Substitutions in a minibinder against a halobacterial SUI1 homolog

The starting design is a helical minibinder of 89 residues: SRERRRARQAFRDAKRISRKALQRNARKILAGQPLSPKALEQVKNRSVKKIIKYLKKEFKKHGIKGVDIDELKRALREMLDEILQELQQ

Its target is the protein translation factor SUI1 homolog from Halobacteria: MSGNDFSSVTGLPEELNIEDDLERSQQQVSIRVDERRYGKAMTIVDGLDLADDDVSELASELKSQLATGGTVDEGRIELQGDHSDRLPELLADRGFTVEADAR

Computed backbone of the complex, before any changes:
Amino acid sequence: MSGNDFSSVTGLPEELNIEDDLERSQQQVSIRVDERRYGKAMTIVDGLDLADDDVSELASELKSQLATGGTVDEGRIELQGDHSDRLPELLADRGFTVEADAR
Amino acid sequence: SRERRRARQAFRDAKRISRKALQRNARKILAGQPLSPKALEQVKNRSVKKIIKYLKKEFKKHGIKGVDIDELKRALREMLDEILQELQQ
């Protein structure tokens, strides 16, 4: 067992830091499905309080995981299709607190 | 067996080392703005998940096999809850 990785005193590995998780957990993220685009479903992620680069990175990751297209519009992530089944778990896995519909 | 003994030792070492990270995380949780029950549960889960991910990389790096990850997750979660309770008095 490597002593260096386990014995670091001041440097608990940065990947164990939860400051981003604390910030994300306080955001009230909502998911809704909108069917206005030529009768095709769109899934909208709203309530993100992230820098533009972070929203873009999240959107890119979600598009890859869901194998779908999408855009970012005014800090909202818009995904092609109805992803209401998987998306809450994917966002929770990233630290966000997800409201079901508009509660 | 030698493999089983090594796995048990790794499990104990992982718990001991994880306690430092969990104590830090618990203090941060309690020092911040109060979290809703849902948000608190999410942060607890994230804290344990990050530690487990780190430990799995360390086990692979050192050739350690046979550690029961599900048992370790449960132990770390219980440890985090105990630490939070202790800090709140």
């Amino acid at each position: 067992m490597s002593g260096n990785d386990f014995s670091s005193v001041t440097g608990l590995p940065e990947e164990l830091n939860i400051e981003d998780d604390l910030e994300r957990s306080q955001q009230q993220v909502s998911i809704r499905v909108d069917e206005r685009r030529y009768g095709k479903a769109m899934t909208i992620v709203d309530g993100l309080d992230l820098a533009d680069d972070d929203v873009s990175e999240l959107a890119s990751e979600l598009k890859s995981q869901l194998a779908t297209g999408g855009t970012v519009d005014e800090g909202r992530i818009e995904l092609q299709g109805d992803h209401s089944d998987r998306l809450p778990e994917l966002l929770a896995d990233r630290g966000f607190t997800v409201e079901a519909d508009a509660r | 067996s030698r493999e089983r003994r090594r796995a048990r030792q790794a499990f104990r070492d992982a718990k001991r080392i994880s306690r430092k990270a969990l104590q830090r995380n618990a203090r941060k949780i309690l020092a911040g703005q109060p979290l809703s029950p849902k948000a608190l549960e999410q942060v607890k889960n994230r804290s344990v998940k990050k530690i487990i991910k780190y430990l799995k990389k360390e086990f692979k790096k050192h050739g350690i096999k046979g550690v029961d990850i599900d048992e370790l997750k449960r132990a770390l979660r219980e440890m985090l809850d105990e630490i939070l309770q202790e800090l709140q008095q």

All structures and binding changes here are computed, not measured in the lab.

The binder's first helix lays Ile17, Arg24 and Ile29 against target Phe6, Leu12 and Ile18, respectively. Its second helix runs from target Thr97, past Leu22 and Leu16, to Phe6, and forms salt bridges with target Glu15, Asp21 and Asp93. Below, residues are the binder's unless marked as the target's, and each variant is built on the best design so far, called the parent.

1. Against the target, the variant with p.Lys28Glu, p.Arg46Lys, p.Tyr54Leu and p.Ile64Thr is predicted to perform far worse than the parent. No reliable bound arrangement emerges. In the parent, Lys28 and Arg46 pair with target Glu19 and Asp21, and Tyr54 covers target Phe6, Pro13 and Leu16. Charge reversal and loss of the ring are plausible causes, but neither is isolated. The parent stays.

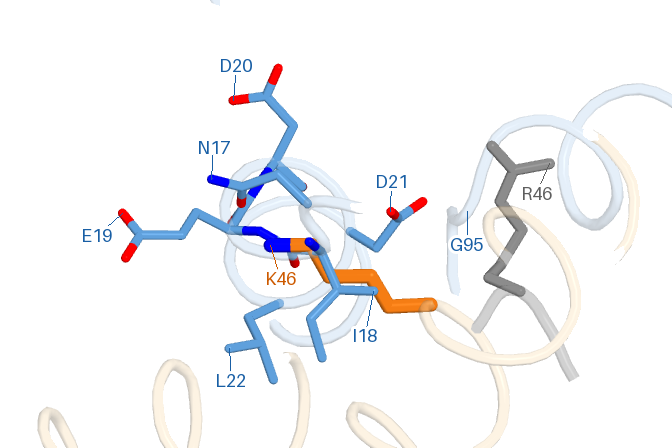
p.Arg46Lys, overlaid on the parent's pose near target Asp21 and Gly95, with the old side chain gray, the new one orange and target residues blue. Only one of the repeated predictions is pictured each time, with dashes for its possible hydrogen bonds; a bond that most other predictions lack is treated as absent in the text.

2. Given p.Tyr54Trp and p.Lys57Arg, predicted binding rises. Trp54 keeps the tyrosine's contacts with target Pro13 and Leu16 and trades target Phe6 for Val9 and Glu15. Arg57 preserves the salt bridge to target Glu15. The broader ring may cover this largely nonpolar patch better, although either substitution could be responsible. Both are carried forward.

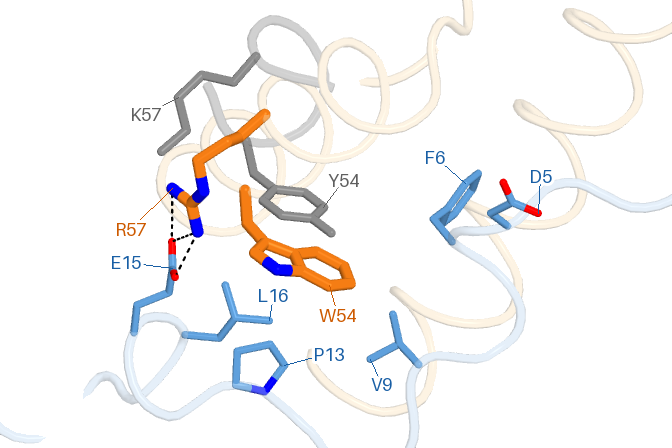
p.Tyr54Trp and p.Lys57Arg beside target Phe6, Val9, Pro13, Glu15 and Leu16.

3. With p.Asn25Tyr and p.Lys50Arg applied, binding is expected to be greatly reduced. The variant cannot be placed on the target with confidence. In the parent, Asn25 and Lys50 hydrogen-bond to the target backbone at Leu16 and Asn17, and Lys50 pairs with target Asp21. Larger side chains may not fit so near the backbone. Neither is kept.

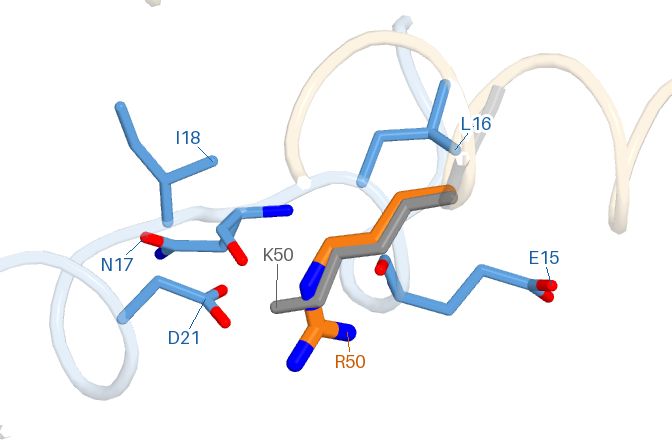
p.Lys50Arg, overlaid on the parent's pose near target Asn17 and Asp21.

4. The p.Ile64Trp variant is predicted to bind on par with the parent. Ile64, in a loop, rests against target Phe6, whereas the tryptophan finds no lasting partner. Elsewhere some packing is lost and Arg24 gains a hydrogen bond to target Asn17, changes that may offset each other. The parent is unchanged.

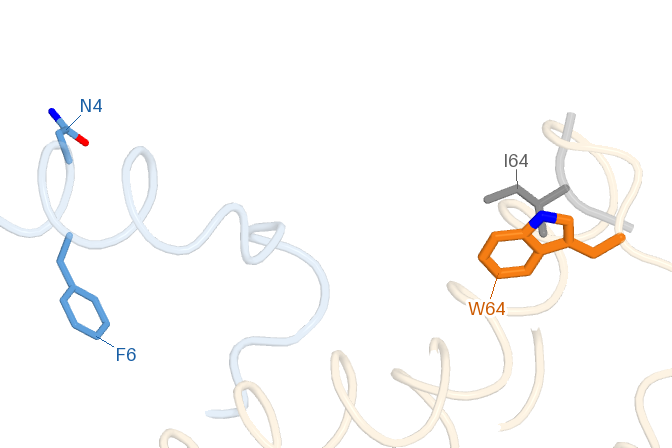
p.Ile64Trp near target Asn4 and Phe6.

5. Should p.Gln42Asn be adopted, the target is expected to be held more tightly. The shorter amide keeps its packing and backbone hydrogen bond at target Ala92 while giving up target Gly95 and Phe96. Nearby, Ser36 gains a hydrogen bond to target Glu99, and Ala39 shifts from target Ser25 to Thr97. Shortening the side chain perhaps lets this end of the helix settle better. Asn42 joins the parent.

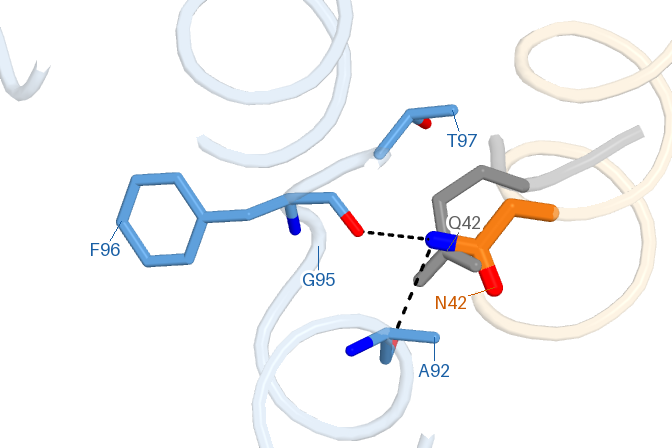
p.Gln42Asn with target Ala92, Gly95, Phe96 and Thr97.

6. The variant with p.Asp13Gln and p.Asn25Gln performs far worse than the parent in the prediction. Its position on the target is uncertain. Replacing Asp13 should relieve repulsion from target Asp5, but may disturb packing against target Phe6 and Ser7. Alternatively, Gln25 may be too long for the space by target Leu16 and Ile18. Both are discarded.

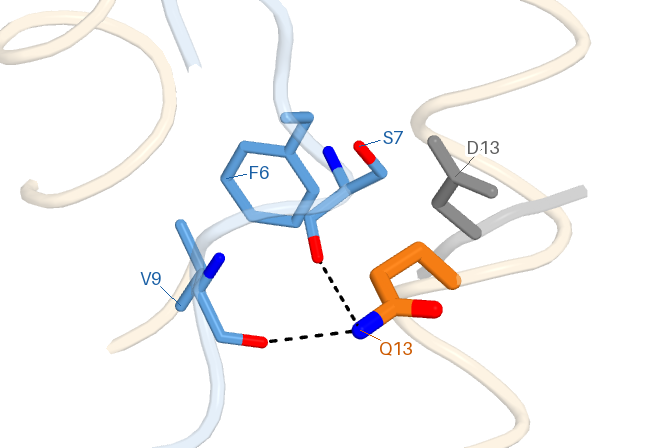
p.Asp13Gln near target Phe6, Ser7 and Val9.

7. Given p.Arg6Glu, computed binding stays level. Neither side chain engages the target consistently, which probably explains why even a charge reversal is tolerated. The parent retains Arg6.

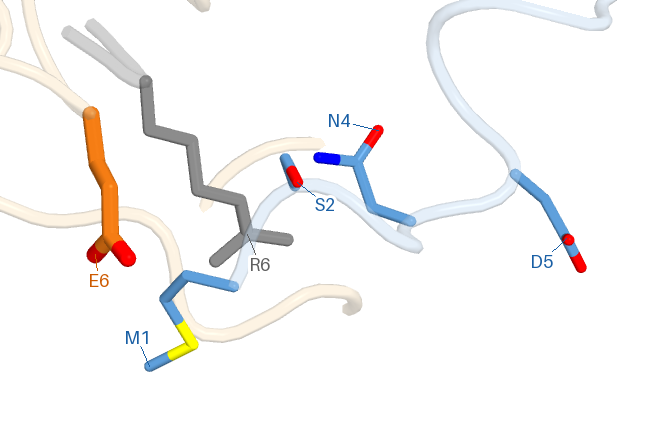
p.Arg6Glu with target Met1, Ser2, Asn4 and Asp5.

8. With p.Ser47Asp and p.Glu58Val applied, predicted binding is sharply reduced. No dependable complex is obtained. In the parent, Ser47 grazes target Ile18 and Glu58 lies against target Phe6. A carboxylate beside a nonpolar side chain could be costly, as could a β-branched valine within a helix. The parent stands.

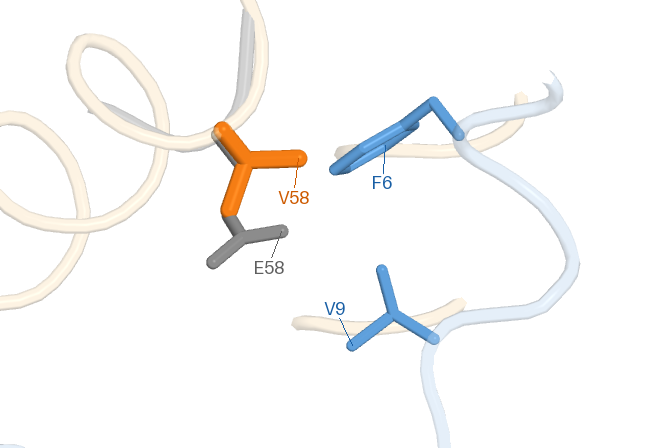
p.Glu58Val, overlaid on the parent's pose near target Phe6 and Val9.

9. The variant with p.Lys28Leu and p.Gln33Tyr is expected to bind about as well as the parent. Leu28 still touches target Glu19 but cannot form the lysine's salt bridge, suggesting that this ion pair is dispensable. Tyr33, like the glutamine, only brushes target Gln26. Neither is carried forward.

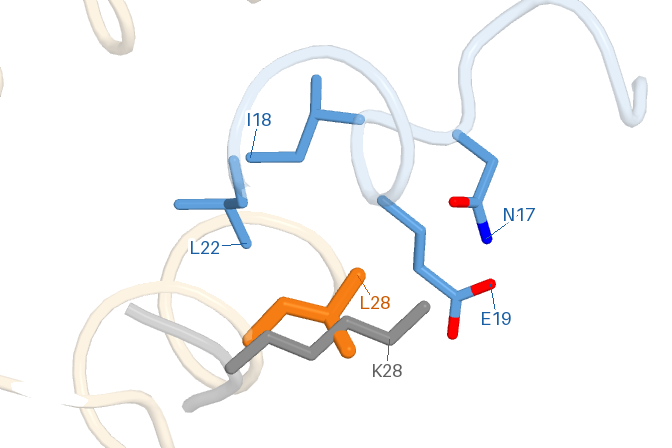
p.Lys28Leu beside target Asn17, Ile18, Glu19 and Leu22.

10. Should p.Ala21Val, p.Asn25Gln, p.Gln33Arg and p.His62Arg be adopted, the predicted hold on the target is far weaker. The binding mode is unresolved. In the parent, Ala21 meets target Leu12, and His62 meets target Asn4, Asp5 and Phe6. No cause is isolated, but a larger residue at position 25 again accompanies a steep loss. All are dropped.

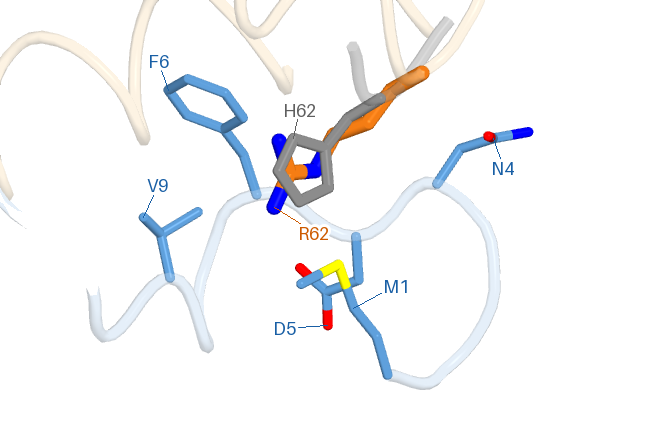
p.His62Arg near target Asn4, Asp5 and Phe6.

11. Against the target, the variant with p.Arg6Gln, p.Ala21Val, p.Arg46Leu and p.His62Leu is computed to perform on par with the parent. Val21 reaches target Leu16 as well as Leu12, and Leu62 stays on target Phe6. Leu46 still lies against target Asp21 and Asp93, without the arginine's salt bridge or hydrogen bond. Those bonds may matter little, or the other substitutions may compensate. The parent stays.

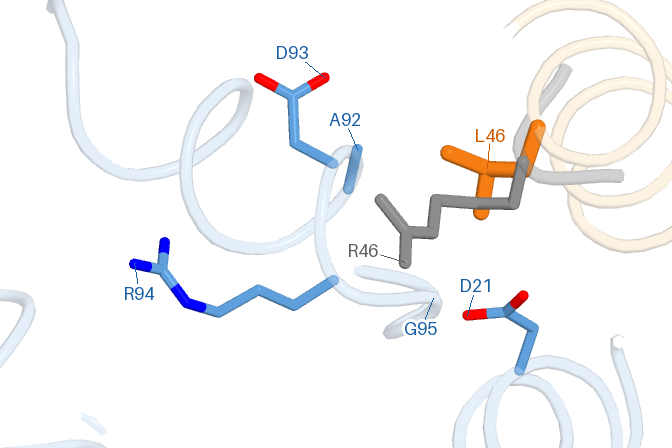
p.Arg46Leu with target Asp21, Asp93 and Arg94.

12. Given p.Lys50Tyr, modelled binding drops steeply. Tyr50 packs against target Leu16, Ile18 and Asp21 and hydrogen-bonds to that aspartate. Gone are the lysine's salt bridge to target Asp21 and its bond to the backbone of target Asn17. Extra packing apparently cannot replace a well-placed positive charge. Lys50 remains.

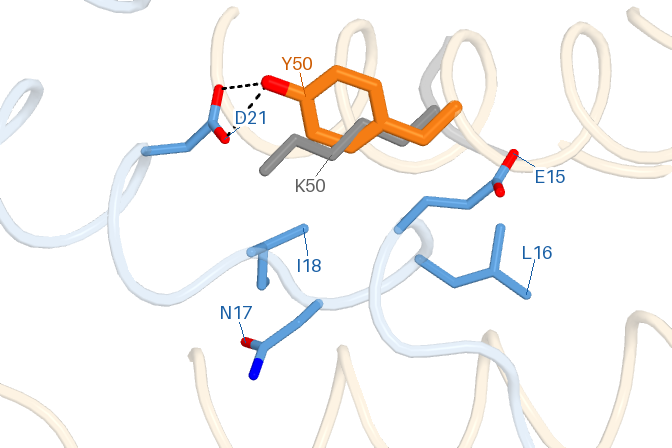
p.Lys50Tyr among target Leu16, Asn17, Ile18 and Asp21.

13. With p.Arg24Lys, p.Lys38Gln, p.Val43Ser and p.Trp54Tyr applied, binding is predicted to be much reduced. No trustworthy placement is found. In the parent, Arg24 and Lys38 hydrogen-bond to target Asn17 and Val98, Val43 meets target Leu22, and Trp54 covers the patch around target Pro13. Shrinking the nonpolar surface at positions 43 and 54 may contribute to the loss. None is kept.

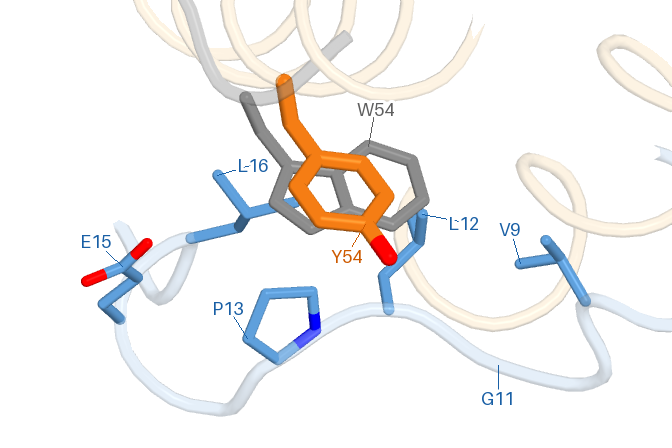
p.Trp54Tyr beside target Val9, Pro13, Glu15 and Leu16.

14. The variant with p.Val43Trp and p.His62Tyr is expected to bind far more weakly than the parent. Position 43 moves from target Leu22 to Ile18, while Ile29 makes the opposite switch. Tyr62 keeps the histidine's partners and adds target Val9. The rearrangement suggests that tryptophan crowds the middle of the interface, though Tyr62 may share responsibility. The parent is retained.

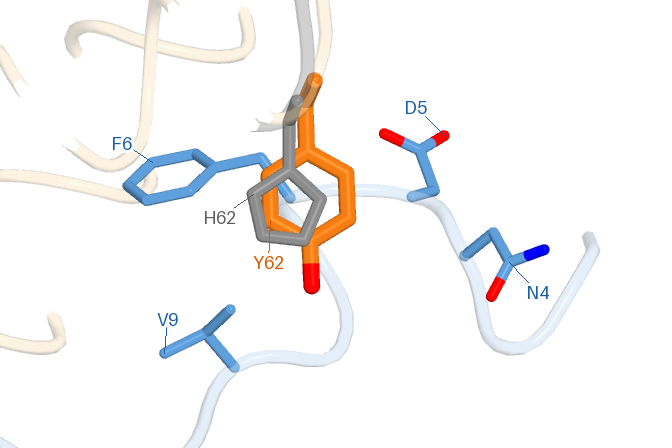
p.His62Tyr with target Asn4, Asp5, Phe6 and Val9.

15. Should p.Asn25Asp, p.Gly32Ile, p.Ser47Ala and p.Ile64Trp be adopted, the target is predicted to be held more tightly. Ile32 reaches target Leu22 and Gln26, where glycine had no stable contact. Trp64 now rests on target Phe6, which Ile64 only skims in this parent. Asp25, similar in size to asparagine, stays against target Ile18 but loses the backbone hydrogen bond, and Ala47, like serine, hardly meets that isoleucine. The new loop packing is a plausible source of the gain, although Trp64 alone was neutral earlier. All are carried forward.

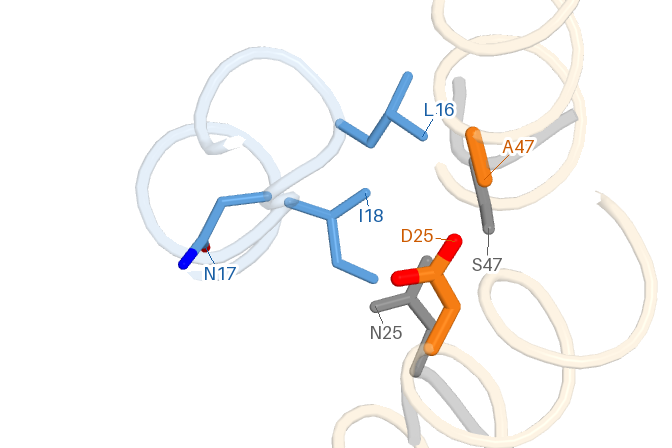
p.Asn25Asp and p.Ser47Ala near target Leu16, Asn17 and Ile18.

16. The p.Lys50Gln variant is predicted to perform far worse than the parent. The neutral glutamine loses the links to target Asn17 and Asp21 and makes only glancing contact along target Pro13 to Leu16. As with tyrosine, the missing ammonium group is the likely cause. The parent keeps Lys50.

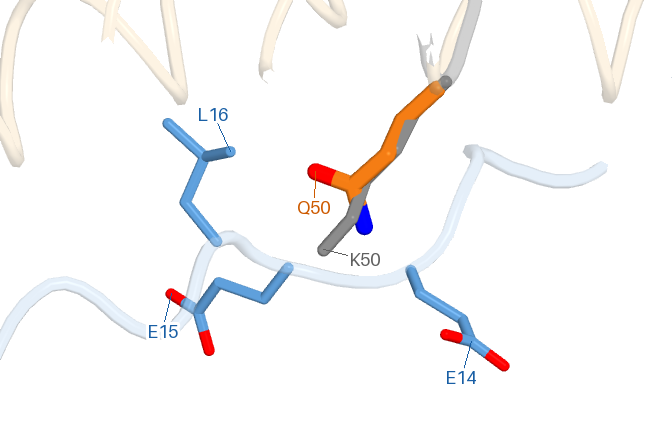
p.Lys50Gln near target Glu14, Glu15 and Leu16, with the parent overlaid on the variant's pose.

The best design overall is variant 15, which carries p.Asn25Asp, p.Gly32Ile, p.Gln42Asn, p.Ser47Ala, p.Tyr54Trp, p.Lys57Arg and p.Ile64Trp. It is predicted to bind far better than the starting design, and its sequence is: SRERRRARQAFRDAKRISRKALQRDARKILAIQPLSPKALENVKNRAVKKIIKWLKREFKKHGWKGVDIDELKRALREMLDEILQELQQ

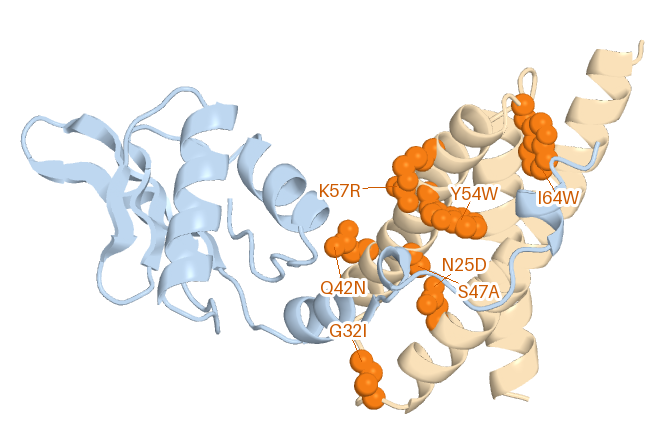
The whole final complex, with the target pale blue, the binder pale orange and side chains that differ from the start as orange spheres.

For this target, the predictions favor nonpolar cover for its hydrophobic residues, bordered by positive charges facing its acidic ones. The clearest requirement is lysine at binder position 50, linking target Asp21 to the backbone of target Asn17. A short amide is preferred at position 42, against target Ala92. Trp54 over target Pro13 and Leu16 is favored together with Arg57 beside target Glu15. Ile32 by target Leu22 and Trp64 by target Phe6 are likewise supported only as part of a combination. Binder position 6 tolerates change, and the salt bridges from positions 28 and 46 appear replaceable by leucine packing.

Above all, the predictions argue against replacing Lys50. Less certainly, because these changes only appear alongside others, they disfavor anything larger than asparagine or aspartate at position 25, a polar or very bulky replacement for Val43, a smaller residue at position 54, and the pairing of Asp47 with Val58.